Scientist: The target is glycine cleavage system H protein from Clostridium botulinum: MKVLNNLLYTGDHEWVRVEDNKAYIGISDCAQRMLSDIVFVELPEVDDEIAKGETFATIESVKAASDSYMPVSGTIVEINEELEDNPAALNEDPYGSWIAAIEMSDKSELEELIKPEVYEKICEELDKEA

The starting binder is a nanobody: DVQLVESGGGLVQPGGSLRLSCAASGRTSNIKLQGWFRQAPGKEREFIGAISLKSGDPYYALSEKGRFTISRDNSKNTLYLQMNSLRPEDTAVYYCAAYGLRGSPFSISLYWGQGTLVTVSS

This is the structural model for those sequences.
């Protein structure tokens, strides 16, 4: 499983790339492997205000539908509309296929996210359980 | 419902040693990793290292310089941090953390202790 060292991660396998007060959000390589073939992504709407832990997107695969949860409280400022036509991009390039960009309302919430070196170890432990 | 309680913090002189403990209780069967973090005043929380409950193998942050040792007593459900050659810059609140599996598709629960203060000062 691939884990990038410039991102933060959630326990529900979202990744976060921070750029000042803005953050890009997607799902990790670990998440897309567990989901298998992704066939549909339900995106949020621009200007939605969503709190940490609330659903901001739904991802449907051949195996299941899975909610993606807001990693940090904020307002949706961009959505990746290409995922409506090509949801398989999340399988092929999960780190290049961000789902939404947000303006964070509480940057202190970033401190609770999982750092890459810890997330990588967690993913290794998940592989041993499989 | 995992509860983590740190202990062993206090005032120590530079060059000294201190052993921190983290007792785990509650629904601990799903915990896969435990680790230590610290947060110095005005700084971000810093990862120190973790230990796999299955293998017992410790893993340390790349910035760790070998003064700290993580161990665990499985019979007491207790995680330890042995800190040697302490310096004033090691002054921080030290936190115990646990990572456990929950639900599908293998979501991860993260539990934190309350922290224990270590002050390194002459």

How does it sit?

Colleague: Every structure and binding outcome here is computed rather than measured. Numbering runs sequentially along each chain, without an antibody scheme. The binder's Leu33, Phe47, Tyr59 and Tyr99 lie against a target helix that includes Glu117 through Glu129. CDR3 also reaches the target's Gly11, Asp12, His13 and Met34. This design is our first template, and any variant that improves on the template takes its place.

Scientist: What's the effect of L33I/S107R on binding?

Colleague: Neutral, by prediction, so the template stays. In CDR1, Ile33 touches the target's Lys121, Ile122 and Glu125, as leucine does. In CDR3, Arg107 turns serine's hydrogen bond with target Asp12 into a salt bridge and reaches target Tyr69, but the binder's Arg102 loses its own bridge to Asp12. Gains and losses may cancel.

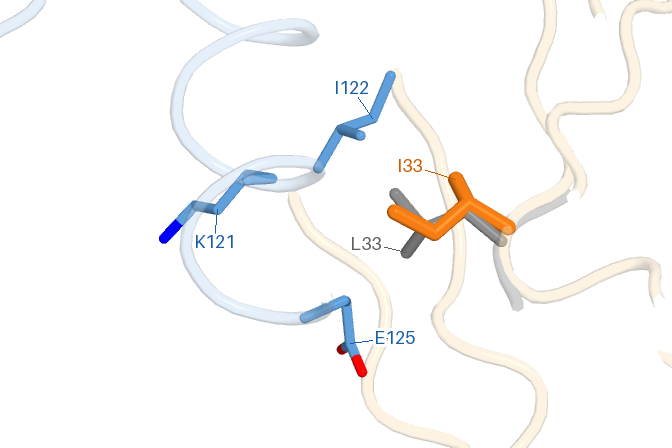
L33I beside target Lys121, Ile122 and Glu125, with the old side chain gray, the new one orange and target residues blue. Here and below, any dashes link polar atoms that lie close in one sampled model; the text counts only contacts that most of the models share.

Scientist: How would F106V/S107E change the interaction?

Colleague: It is predicted to weaken it, so neither replacement stays. In the template's CDR3, Phe106 rests against target Met34 and Leu126, and Ser107 hydrogen-bonds to target Asp12. The variant can't be placed reliably. Valine may be too short, or glutamate may repel Asp12, but this round can't separate them.

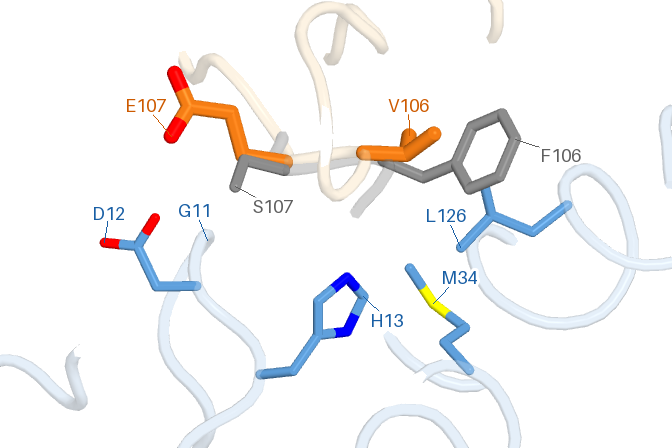
F106V/S107E with target Asp12, His13, Met34 and Leu126.

Scientist: Is K54R/S107R a favourable change?

Colleague: Yes, slightly favourable in the predictions, and it becomes the template. In CDR2, Lys54 only grazes target Glu129, whereas Arg54 forms a salt bridge with target Glu125, though it lies against the target's like-charged Lys128. Arg107 again bridges to target Asp12. Both arginines find acidic partners, so either could be responsible.

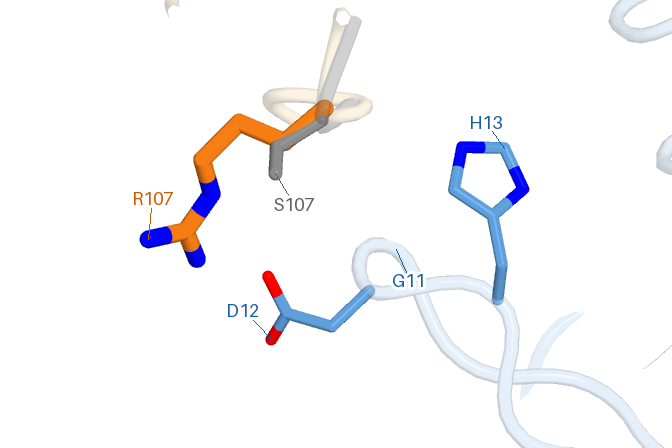
S107R with target Gly11, Asp12 and His13.

Scientist: Does I108A reduce binding?

Colleague: Yes, predicted binding falls sharply, so isoleucine stays. Ile108 in CDR3 makes a backbone-to-backbone hydrogen bond with target Gly11 and nestles among the target's His13, Tyr119 and Ile122. With alanine, no dependable binding arrangement emerges. A lone methyl group probably fills too little space to anchor the loop.

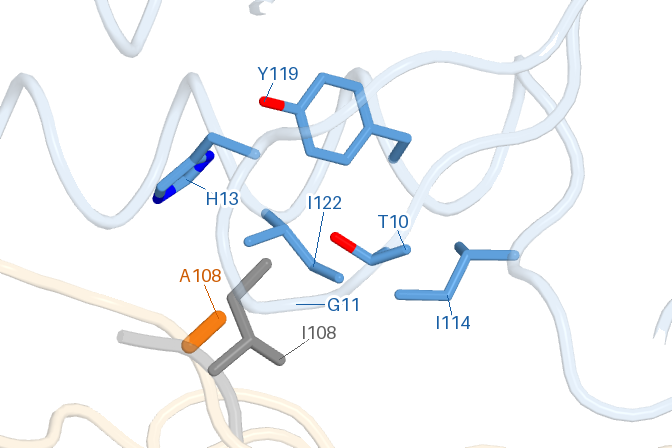
I108A with target Gly11, His13, Tyr119 and Ile122.

Scientist: Is binding lost with Y59N?

Colleague: Modelled binding declines, and the template is unchanged. Tyr59 in CDR2 leans on target Lys121, while the shorter asparagine only brushes target Glu117. New contacts elsewhere, including binder Tyr99 against target Ile114, apparently don't make up for the ring's broad surface.

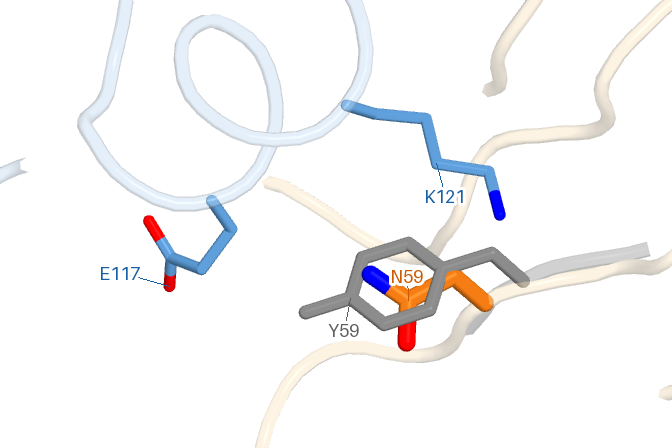
Y59N with target Glu117 and Lys121.

Scientist: Would you keep L101K or drop it?

Colleague: Keep it; predicted binding improves, making it the template. Both side chains at this CDR3 position touch target Leu126. Elsewhere, binder Lys32 gains packing against target Leu126 and Glu129, and binder Phe106 against target His13, while binder Arg54 stops pressing on target Lys128. A positive charge may suit this acidic end of the helix, though Lys101 shows no salt bridge here.

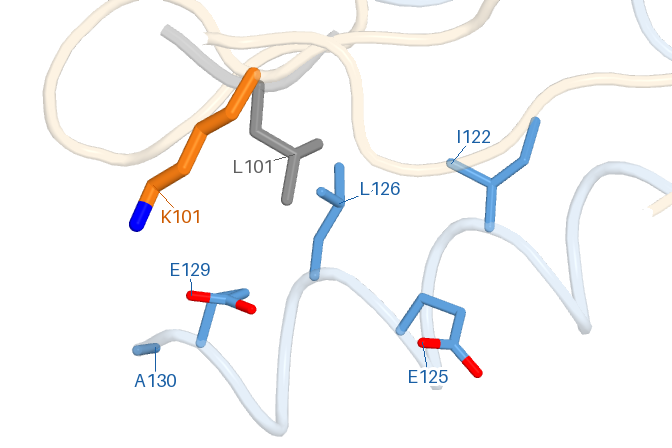
L101K with target Glu125, Leu126 and Glu129.

Scientist: What's the effect of L53W/I108V, in brief?

Colleague: Slightly positive, as computed, and both replacements carry forward. Position 53 in CDR2 has no lasting target contact as leucine or tryptophan. Val108 keeps the backbone bond to target Gly11 and contact with target Ile122, but gives up His13 and Tyr119. Binder Arg107 gains a hydrogen bond to the backbone of target Asp67, while binder Arg54 loses both its salt bridge and its like-charged neighbour. Valine seems bulky enough where alanine isn't, but neither replacement can be credited alone.

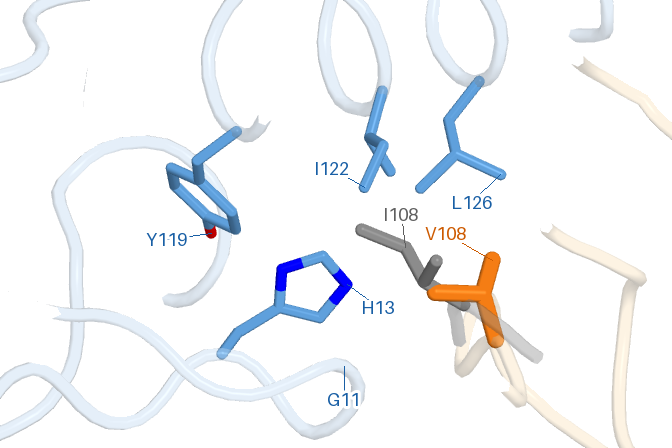
I108V with target Gly11, His13, Tyr119 and Ile122.

Scientist: How would F106L change the interaction?

Colleague: It isn't expected to change it much, so Phe106 stays. Leucine preserves the backbone hydrogen bond to target His13 and trades packing against the target's His13 and Met34 for Leu126. One hydrophobic contact seems to stand in for another.

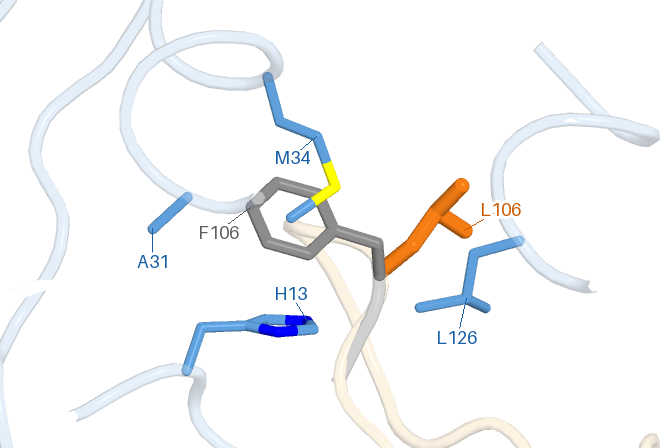
F106L with target His13, Met34 and Leu126.

Scientist: Could you say whether K32L/Q34L is favourable?

Colleague: Yes, it is predicted to be, and this CDR1 pair joins the template. Lys32 has a salt bridge with target Glu129; Leu32 instead lies along the target's Glu125, Leu126 and Glu129, and binder Lys101 takes over the bridge. Even glutamates offer carbon stems for a leucine to rest on. Position 34 makes no persistent target contact either way, though it could contribute indirectly.

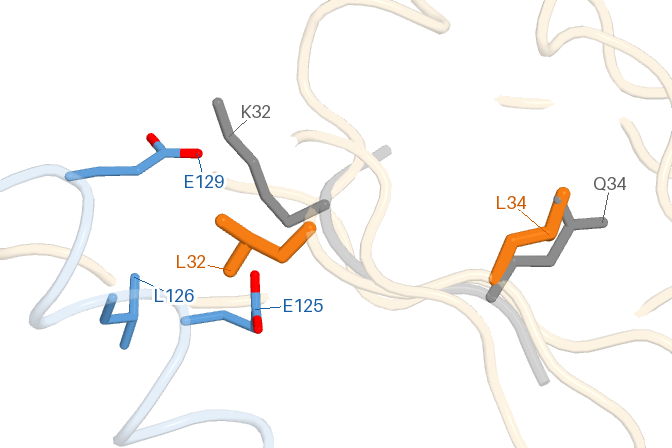
K32L/Q34L with target Glu125, Leu126 and Glu129.

Scientist: Does R107Q reduce binding?

Colleague: Yes, it reduces modelled binding, so arginine stays. By now the binder's Arg107 bridges to the target's Asp12, rests on its Tyr69, and hydrogen-bonds to its Ser66 and the backbone of Asp67. Glutamine keeps only packing and a hydrogen bond with Asp12. Arginine's charge and reach probably both matter.

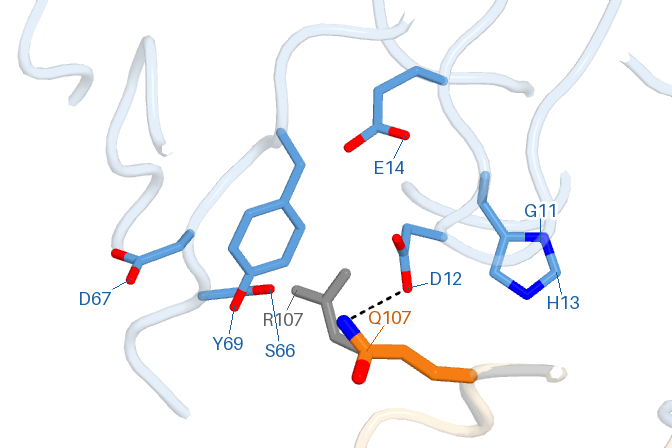
R107Q with target Asp12, Ser66, Asp67 and Tyr69.

Scientist: Is binding lost with Y59N/R107S?

Colleague: It declines in the predictions, and the template stands. Asn59 still touches target Lys121 but lacks tyrosine's hydrogen bond and packing with target Glu117. Ser107 shrinks arginine's network to a hydrogen bond with target Asp12. This fits the earlier single replacements at both positions, although each one's share is unknown.

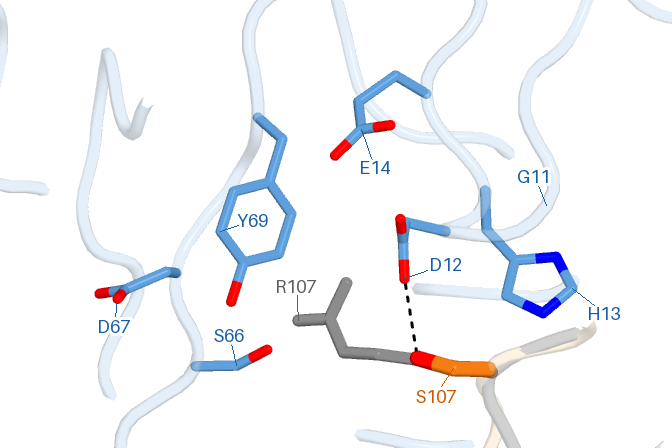
R107S with target Asp12, Ser66, Asp67 and Tyr69.

Scientist: Would you keep K101L or drop it?

Colleague: Keep it as the template; computed binding improves slightly. Leu101 still touches target Glu129 but loses the salt bridge, so the contacts don't explain the gain. Lysine is preferred here in the earlier template, which has Lys32, so the best choice may depend on the surrounding binder residues.

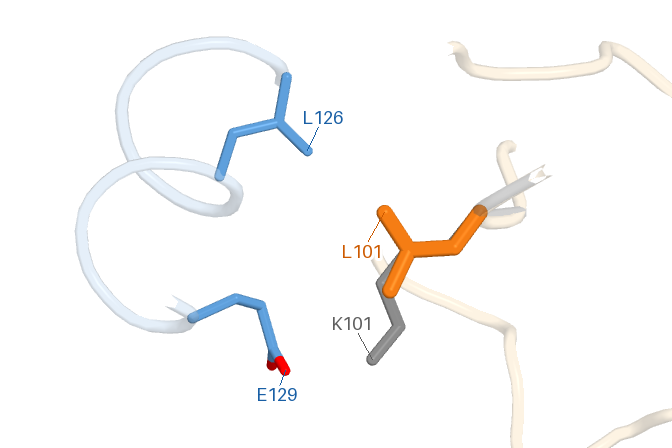
K101L with target Leu126 and Glu129.

Scientist: What's the effect of L33I on its own?

Colleague: Slightly negative, by prediction, so Leu33 stays. Both isomers touch the target's Lys121, Ile122 and Glu125, and the variant even adds contacts elsewhere, which leaves the dip unexplained. Branching nearer the backbone may fit the helix less comfortably.

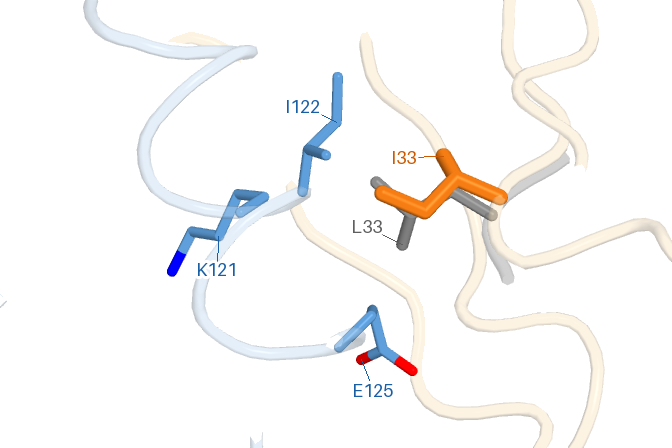
L33I with target Lys121, Ile122 and Glu125.

Scientist: How would P105T/F106L change the interaction?

Colleague: Predicted binding stays about level, so the template holds. In CDR3, Pro105 has no stable target contact at this point, and threonine only skims target Met34. Leu106 keeps the backbone bond to target His13 and the Met34 contact, adding target Leu126. Again leucine seems an adequate substitute for the ring.

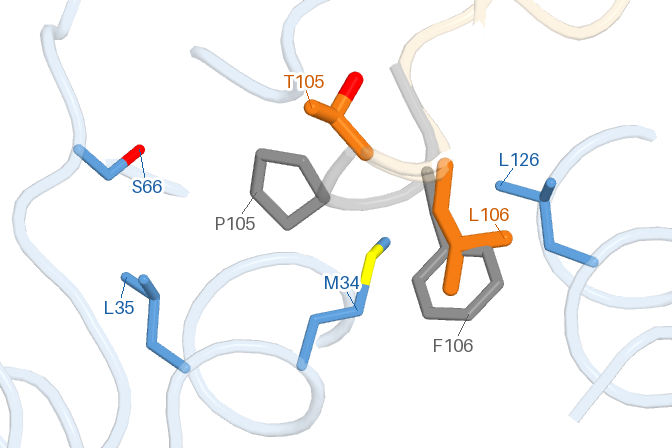
P105T/F106L with target Met34 and Leu126.

Scientist: Which design comes out best overall?

Colleague: The current template, carrying K32L/Q34L/L53W/K54R/S107R/I108V. It is predicted to bind far better than the starting design, and its interface is modelled with confidence.

Its sequence is: DVQLVESGGGLVQPGGSLRLSCAASGRTSNILLLGWFRQAPGKEREFIGAISWRSGDPYYALSEKGRFTISRDNSKNTLYLQMNSLRPEDTAVYYCAAYGLRGSPFRVSLYWGQGTLVTVSS

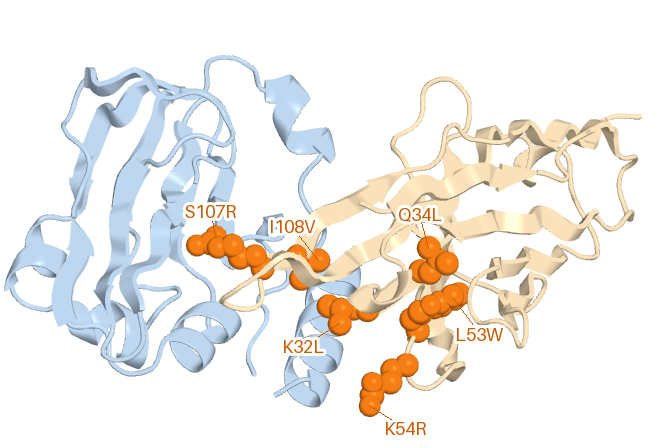
The whole final complex, with the target pale blue, the binder pale orange and side chains that differ from the start as orange spheres.

Scientist: So what does this target want from a binder?

Colleague: The predictions favour a CDR3 held by backbone hydrogen bonds to target Gly11 and His13. Binder position 108 wants a branched hydrophobic side chain, isoleucine or valine, against target Ile122. Position 107 does best with arginine, reaching the target's Asp12, Ser66, Asp67 and Tyr69, and position 106 accepts phenylalanine or leucine near target Met34 and Leu126.

Along the target helix, they favour the binder's Tyr59 against Glu117 and Lys121, leucine narrowly over isoleucine at binder position 33, and Leu32, at least together with Leu34. Position 101 takes leucine or lysine depending on context, and the separate value of Trp53 and Arg54 is unsettled.

They argue against shrinking binder position 108 to alanine, swapping Tyr59 for asparagine, exchanging Arg107 for a shorter neutral residue, or combining valine at 106 with glutamate at 107, beside the target's Asp12.